# Fitting a nanobody to a DNA-packaging protein

An arginine stands out on the helical surface of our target, a DNA-packaging protein from the Terrabacteria group. In a site rich in acidic residues, it offers a positive charge, hydrogen bond donors and a flat face to pack against.

Target sequence: MLESVKKALRISNNVFDDEVQGLIDAAKMDLEQSGVDPEVINEDDPLIKRAVTVYCKAEFGYDNPDAGRFRDSYESLKNHLSLAGDYHASVE

Starting nanobody: QVQLVETGGGLVQPGGSLRLSCTASGFYFGIYAMNWVRQAPGKGLEWLSGINLLGTTTYYADSVKGRFTISRDNAKNTLYLQMNSLQPDDTAVYFCAKSRWAVVSPGRLSEIDIWGQGTQVTVSS

In silico complex, binder last:
């Protein structure tokens, strides 16, 4: 996941690895808190990877002028994932 | 229960200091940006300070820059505001406020989704 997200952010070194990994983890935890089944929050799942990547694009760096667009896209993906049958957490 | 609880308010003389604490429960505290906002008597909400999820980046309104320091302890689910050089016009209810995002948008109250009840700070001789 880290290297895929770094590529999407156009980062070619290791200087930001801790920051980027922190955002990856934050996205996965936000998805879980919103009702996505933690067992399907899988870094190889295309929709999970897309949601995490868009979250990182929104939140990485200072004064990101595109943050609003990426935040809207993340919210749309999160709402879809939290309601989709293959991703929805079963309430015990 | 999702909850933010502020403590540490009170009465202080001009030039004095107070440290506010805000304890979070019911959500993953460490993945969200946090803010302090105040409301003076008869006034609107004033954004004061914000801190990103890791505590590594902080922002301040010009009215408090150099006097107030925001910090967080993610292991304790606690947000702090150290307030120094307090003046009578700092008198207000101070709110702890959770952003829905990991990174602060300075001065933007629209990104706040959870508010604490507030704690009263009164600066008077």
């Amino acid at each position: 996941m880290l290297e895929s997200v770094k590529k999407a952010l156009r980062i070619s070194n290791n200087v930001f690895d801790d920051e980027v990994q922190g955002l990856i983890d934050a996205a996965k935890m936000d998805l879980e808190q919103s009702g996505v089944d933690p067992e399907v929050i899988n870094e190889d799942d295309p929709l999970i990877k897309r949601a995490v990547t868009v979250y990182c694009k929104a939140e990485f760096g200072y004064d990101n002028p595109d943050a609003g667009r990426f935040r809207d896209s993340y919210e749309s993906l999160k709402n879809h994932l939290s309601l989709a049958g293959d991703y929805h957490a079963s309430v015990e | 229960q999702v909850q933010l609880v502020e403590t540490g308010g009170g009465l202080v003389q001009p030039g004095g200091s107070l440290r506010l604490s805000c304890t979070a429960s019911g959500f993953y505290f460490g993945i969200y940006a946090m803010n302090w906002v105040r409301q003076a008597p008869g006034k609107g909400l004033e954004w004061l300070s914000g801190i990103n999820l890791l505590g590594t980046t902080t922002y301040y309104a010009d009215s408090v820059k150099g006097r107030f320091t925001i910090s967080r302890d993610n292991a304790k689910n606690t947000l702090y505001l150290q307030m120094n050089s307090l003046q009578p016009d700092d008198t207000a209810v101070y709110f702890c406020a959770k952003s829905r995002w990991a990174v602060v948008s300075p001065g933007r109250l629209s990104e706040i989704d959870i508010w604490g009840q507030g704690t009263q700070v009164t600066v008077s001789s």

Every structure and effect here is computed rather than measured, with outcomes resting on how a predicted interface is rated. Numbering is sequential along each chain, with no antibody scheme.

That arginine, Arg71, initially meets the binder's CDR3 loop, as does target Glu59. CDR1 covers the target helix from Ala26 to Gln33. Each candidate makes substitutions in the template, the best binder so far, and is discarded unless it improves on it.

## 1. Positions 32 and 111

Problem: What do p.Tyr32Gln and p.Glu111Lys do together?

Solution: They are predicted to be strongly deleterious, leaving no reliable pose. Tyr32 hydrogen-bonds to target Asp30 and Gln33, while Glu111 forms a salt bridge with target Arg71. Lysine may repel that arginine, though neither substitution is isolated.

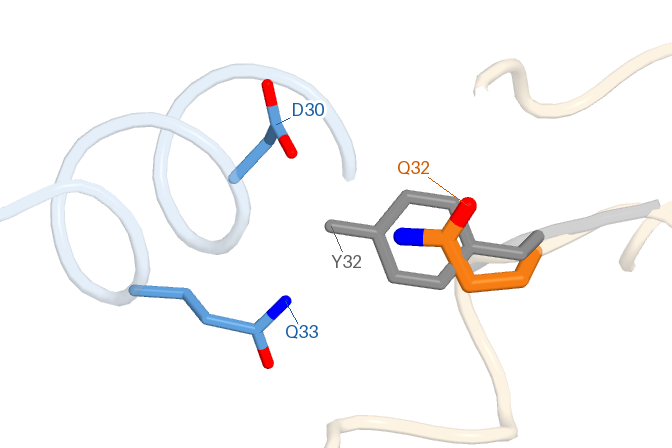
Substitution p.Tyr32Gln, overlaid on the earlier pose, with the old side chain gray, the new orange, and target Asp30 and Gln33 blue. Dashes in these pictures mark polar contacts in a single prediction; only those that persist from model to model count as bonds in the text.

## 2. Positions 28, 102 and 103

Problem: How do p.Tyr28Phe, p.Ala102Pro and p.Val103Ser fare?

Solution: The trio is predicted to improve binding and enters the template. Phe28 loses tyrosine's hydrogen bond to target Glu32 but packs against it. Pro102 gives up a backbone hydrogen bond to target Glu59 and gains contact with target Tyr55. Ser103 hydrogen-bonds to target Glu59 and Arg71, which valine reaches through its backbone. The credit cannot be divided.

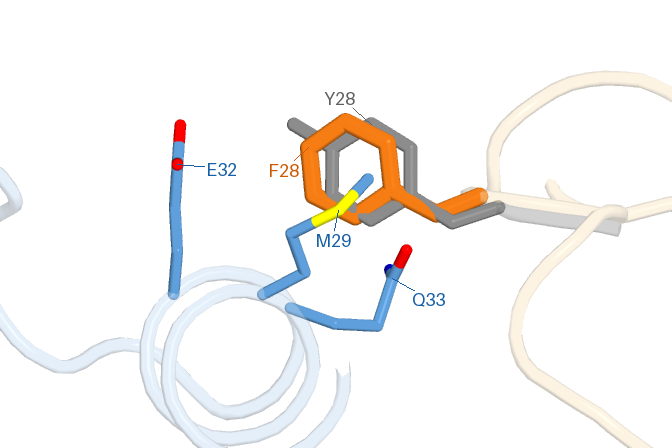
Substitution p.Tyr28Phe beside target Met29, Glu32 and Gln33.

## 3. Positions 27, 101 and 102

Problem: What follows from p.Phe27His, p.Trp101Met and p.Pro102Tyr?

Solution: Binding is predicted to be severely impaired, and the binder's placement becomes uncertain. Trp101 spans target Tyr55, Glu59, Arg71, Tyr74 and Glu75. Methionine may cover too little of that surface, and tyrosine may crowd proline's niche.

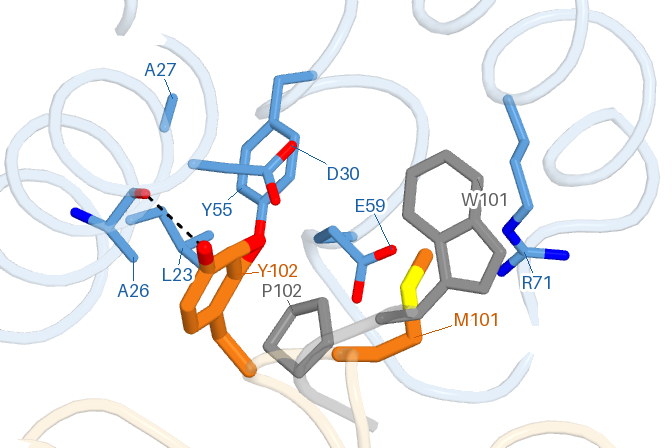
Substitutions p.Pro102Tyr and p.Trp101Met near target Tyr55, Glu59 and Arg71.

## 4. Positions 28 and 100

Problem: What about p.Phe28Ser with p.Arg100Thr?

Solution: This candidate is predicted to be highly deleterious, with no convincing complex. It removes a ring lying against target Met29, Glu32 and Gln33, plus a salt bridge to target Glu75. Either loss could matter.

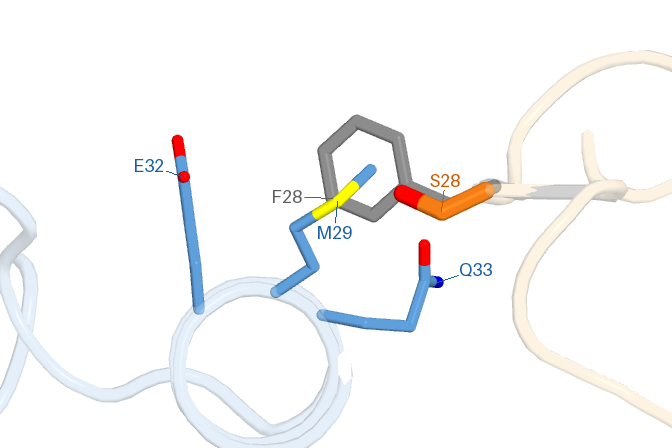
Substitution p.Phe28Ser with target Met29, Glu32 and Gln33.

## 5. Position 110

Problem: Does p.Ser110Asp change anything?

Solution: It is predicted to be neutral. Neither residue touches the target consistently, so the added charge probably has no partner.

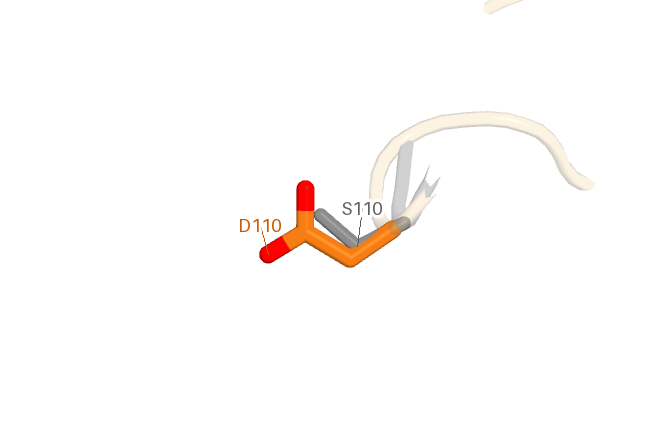
Substitution p.Ser110Asp, with no target residue close enough to draw.

## 6. Position 31

Problem: How does p.Ile31Arg perform?

Solution: It is predicted to impair binding greatly, and no dependable pose emerges. Ile31 nestles against target Ala26, Met29 and Asp30. Despite the nearby acid, arginine seems too long and polar for this spot.

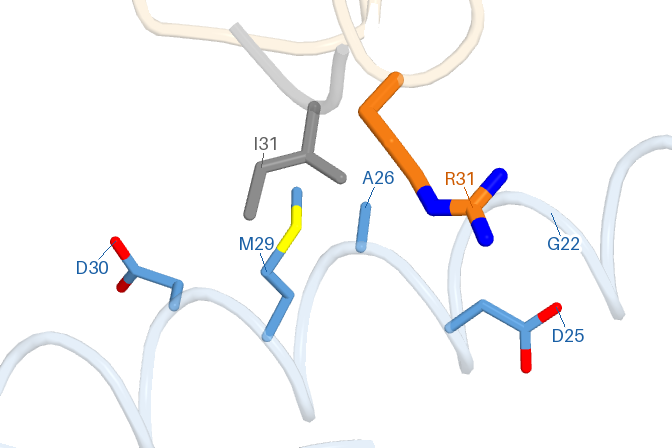
Substitution p.Ile31Arg facing target Ala26, Met29 and Asp30.

## 7. Positions 26 and 59

Problem: What comes of p.Gly26Glu and p.Tyr59Met?

Solution: The pair is predicted to be beneficial and joins the template. Binder residue 26 only grazes target Gln33 before and after, and binder residue 59 loses a faint contact with target Tyr62. The contacts do not explain the gain.

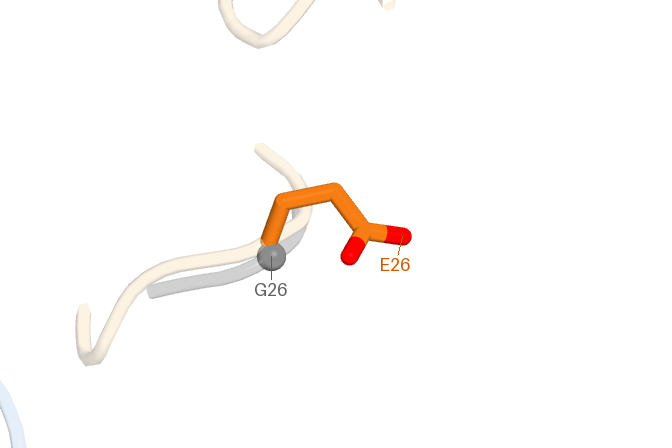
Substitution p.Gly26Glu, with no target residue within drawing range.

## 8. Positions 57, 101 and 105

Problem: Where do p.Thr57Ile, p.Trp101Tyr and p.Ser105Trp lead?

Solution: A strongly deleterious effect is predicted. Of tryptophan's target partners, Tyr101 keeps only Arg71, which now also meets Trp105 but loses its hydrogen bond to binder Ser103. Ile57 replaces a hydrogen bond to target Tyr62 with packing. The new contacts apparently cannot cover the losses.

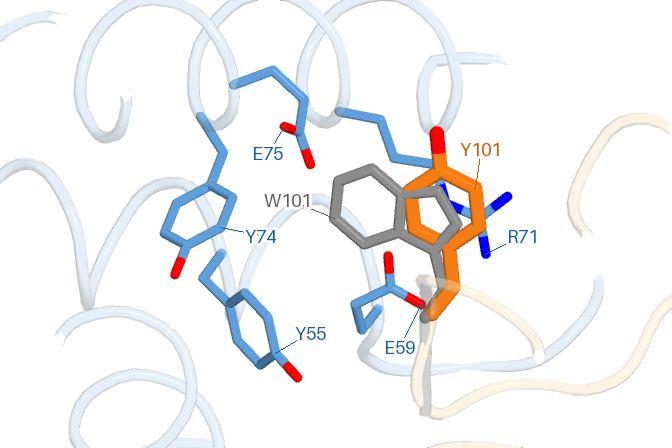
Substitution p.Trp101Tyr among target Tyr55, Glu59, Arg71, Tyr74 and Glu75.

## 9. Position 53

Problem: What does p.Leu53Phe do in CDR2?

Solution: It is predicted to improve binding and is carried forward. Leucine just brushes target Ala26, whereas phenylalanine lies across target Gly22, Leu23 and Ala26. Glycine and alanine leave room on a helix for a ring, and filling it seems to outweigh Ser103's lost hydrogen bond to target Arg71.

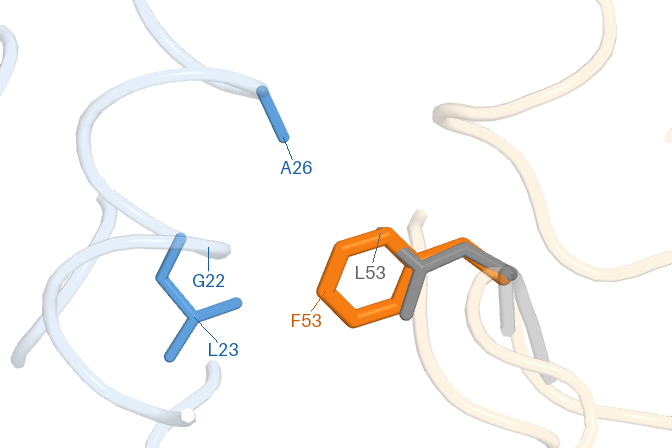
Substitution p.Leu53Phe beside target Gly22, Leu23 and Ala26.

## 10. Positions 27, 100 and 101

Problem: How do p.Phe27Glu, p.Arg100His and p.Trp101Asp combine?

Solution: They are predicted to be severely deleterious, and the binder cannot be placed reliably. Phe27 and Arg100 hardly reach the target, so suspicion falls on swapping tryptophan's broad ring for an acid near target Glu59 and Glu75.

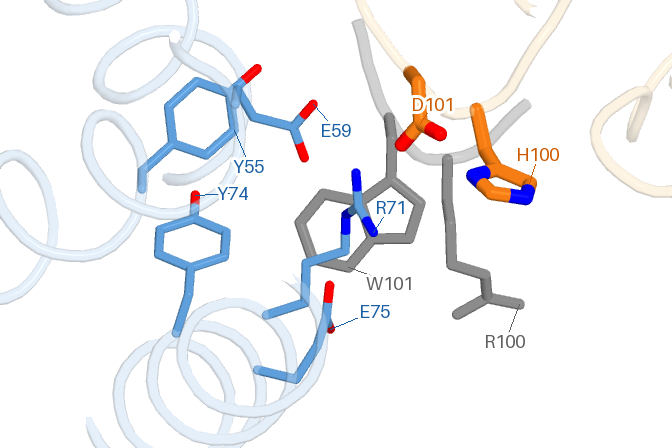
Substitutions p.Trp101Asp and p.Arg100His near target Glu59, Arg71 and Glu75.

## 11. Position 32

Problem: What is the effect of p.Tyr32His?

Solution: The prediction is neutral. His32 hydrogen-bonds to target Gln33 instead of Asp30, and Ser103 gains a backbone bond to target Glu59. These may offset the loss of tyrosine's contacts.

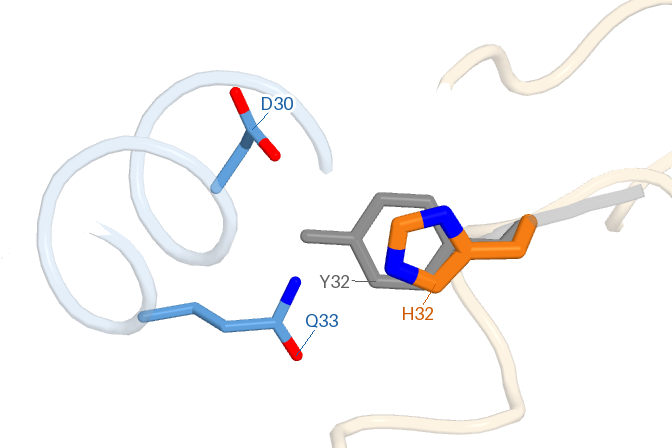
Substitution p.Tyr32His with target Asp30 and Gln33.

## 12. Positions 31 and 101

Problem: What happens with p.Ile31Met and p.Trp101Tyr?

Solution: Together they are predicted to be neutral. Met31 keeps isoleucine's partners, while Tyr101 reaches only target Glu59 and Arg71. CDR1 loses hydrogen bonds to target Asp30 and Gln33, but new CDR2 packing against target Glu19 and Tyr62 may compensate.

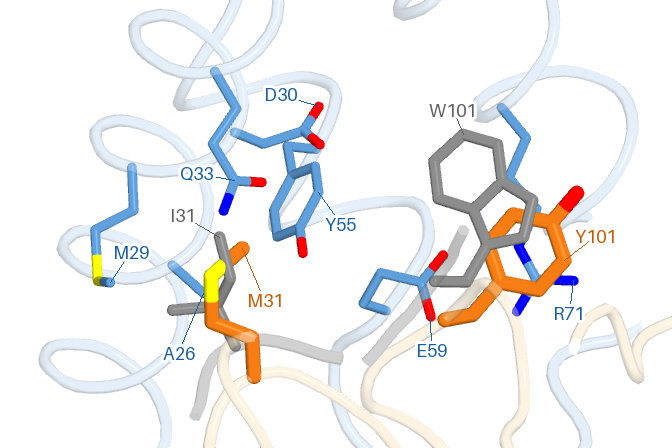
Substitutions p.Ile31Met and p.Trp101Tyr with target Ala26, Met29, Glu59 and Arg71.

## 13. Positions 28, 102 and 104

Problem: How does the template respond to p.Phe28Lys, p.Pro102Ala and p.Val104Ile?

Solution: They are predicted to impair binding. Lys28 merely skims target Gln33, Ala102 loses target Leu23 and Tyr55, and Ile104 scarcely reaches target Asp63. CDR3 regains hydrogen bonds to target Glu59 and Arg71, apparently not enough to repay the lost packing.

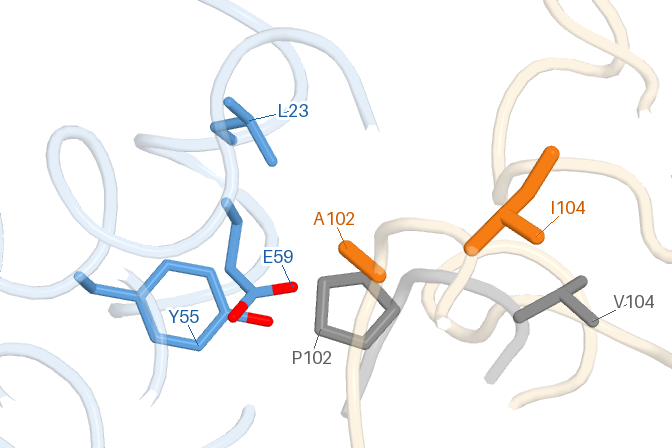
Substitutions p.Pro102Ala and p.Val104Ile near target Leu23, Tyr55 and Glu59.

## 14. Position 102

Problem: What does p.Pro102Asn do alone?

Solution: It is predicted to be strongly deleterious, yielding no trustworthy pose. Proline rests against target Leu23, Tyr55 and Glu59, a partly nonpolar niche that probably suits a polar amide poorly.

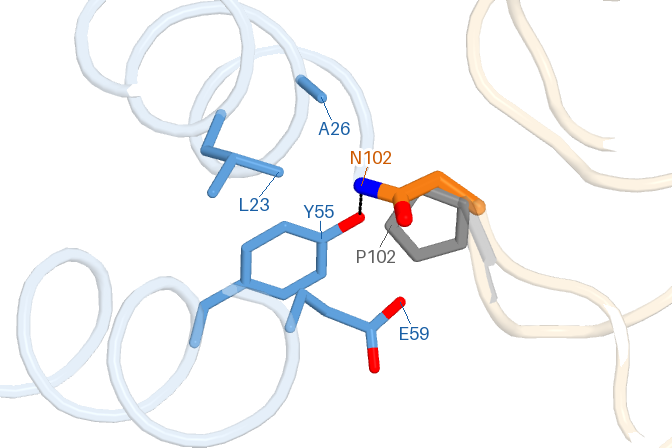
Substitution p.Pro102Asn beside target Leu23, Ala26, Tyr55 and Glu59.

## 15. Positions 28 and 102

Problem: What if p.Phe28Tyr and p.Pro102Ala restore two starting residues?

Solution: The reversal is predicted to be neutral. Tyr28 keeps the ring's packing and hydrogen-bonds to target Glu32. Ala102 packs less, but it and Ser103 gain backbone bonds to target Glu59. Alanine's acceptability here hints that lysine is the liability in candidate 13.

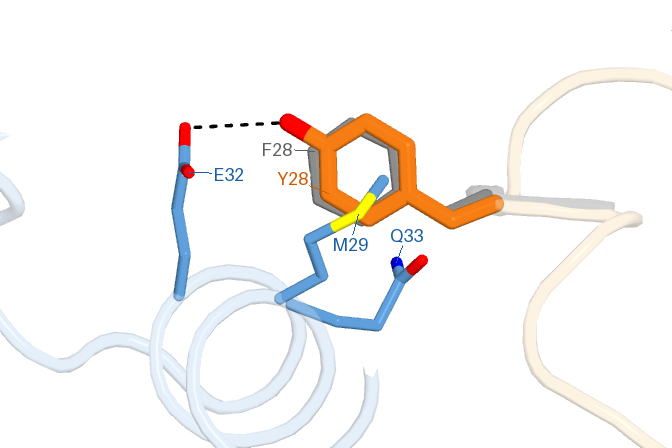
Substitution p.Phe28Tyr against target Met29, Glu32 and Gln33.

## 16. Positions 27, 102 and 111

Problem: What results from p.Phe27Leu, p.Pro102Tyr and p.Glu111Ala?

Solution: They are predicted to impair binding sharply. Ala111 loses the salt bridge to target Arg71, Tyr102 misses target Tyr55, and binder Phe53 loses its helix contacts, perhaps displaced by tyrosine's bulk. Extra hydrogen bonds and Leu27's packing against target Gln33 do not rescue the candidate.

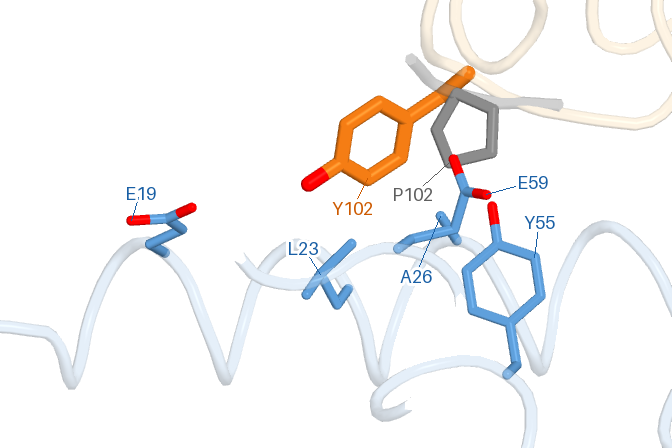
Substitution p.Pro102Tyr near target Leu23, Tyr55 and Glu59.

## 17. Positions 28 and 31

Problem: How do p.Phe28Ala and p.Ile31Ser fare?

Solution: The pair is predicted to be deleterious. Ala28 retains only target Met29, and Ser31 only target Ala26. Although Tyr32 gains a hydrogen bond to target Gln33, these short side chains probably cover too little helix.

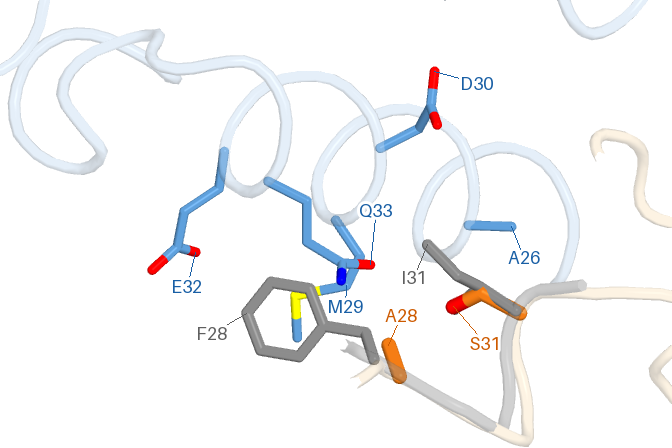
Substitutions p.Ile31Ser and p.Phe28Ala along target Ala26, Met29 and Gln33.

## 18. Positions 27, 32 and 103

Problem: What do p.Phe27Arg, p.Tyr32Trp and p.Ser103Asp bring?

Solution: Predicted binding is greatly impaired, with no credible docking. Ser103 hydrogen-bonds to target Glu59, which aspartate may repel, and tryptophan may not fit where Tyr32 meets target Asp30.

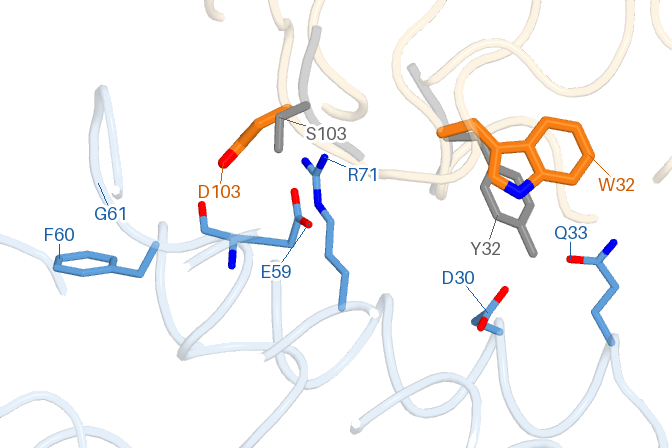
Substitutions p.Ser103Asp and p.Tyr32Trp with target Asp30, Gln33, Glu59 and Arg71.

## What this target wants

The best design is candidate 9, carrying p.Gly26Glu, p.Tyr28Phe, p.Leu53Phe, p.Tyr59Met, p.Ala102Pro and p.Val103Ser. It is predicted to bind far better than the start, with moderate confidence in its modelled interface.

Final sequence: QVQLVETGGGLVQPGGSLRLSCTASEFFFGIYAMNWVRQAPGKGLEWLSGINFLGTTTMYADSVKGRFTISRDNAKNTLYLQMNSLQPDDTAVYFCAKSRWPSVSPGRLSEIDIWGQGTQVTVSS

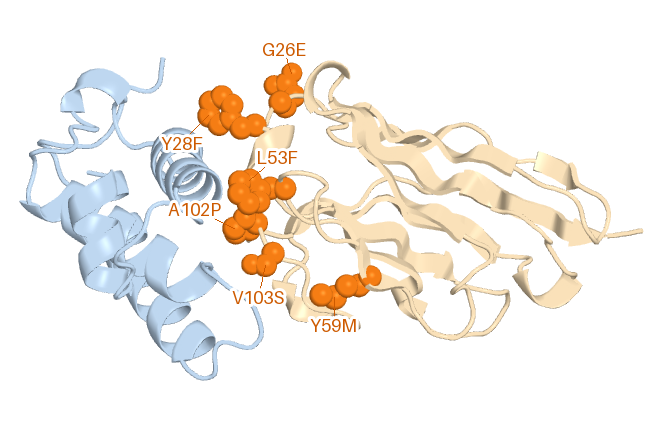
The final complex, target pale blue and binder pale orange, with substituted side chains as orange spheres.

Along the target helix from Gly22 to Gln33, the predictions favor nonpolar coverage: an aromatic ring at binder position 28, isoleucine or perhaps methionine at 31, and phenylalanine at 53, the only gain traced to a single substitution. Position 32 suits a hydrogen-bonding ring, tyrosine or histidine.

In CDR3, they favor tryptophan at 101, with tyrosine tolerated in one combination, and compact proline or alanine at 102. Serine at 103 bonds to target Glu59, and glutamate at 111 pairs with target Arg71.

They disfavor arginine at 31 and asparagine at 102. Less directly, combined substitutions argue against small or charged residues at 28, nonaromatic residues at 101, tyrosine at 102, an acid at 103, and losing the negative charge at 111.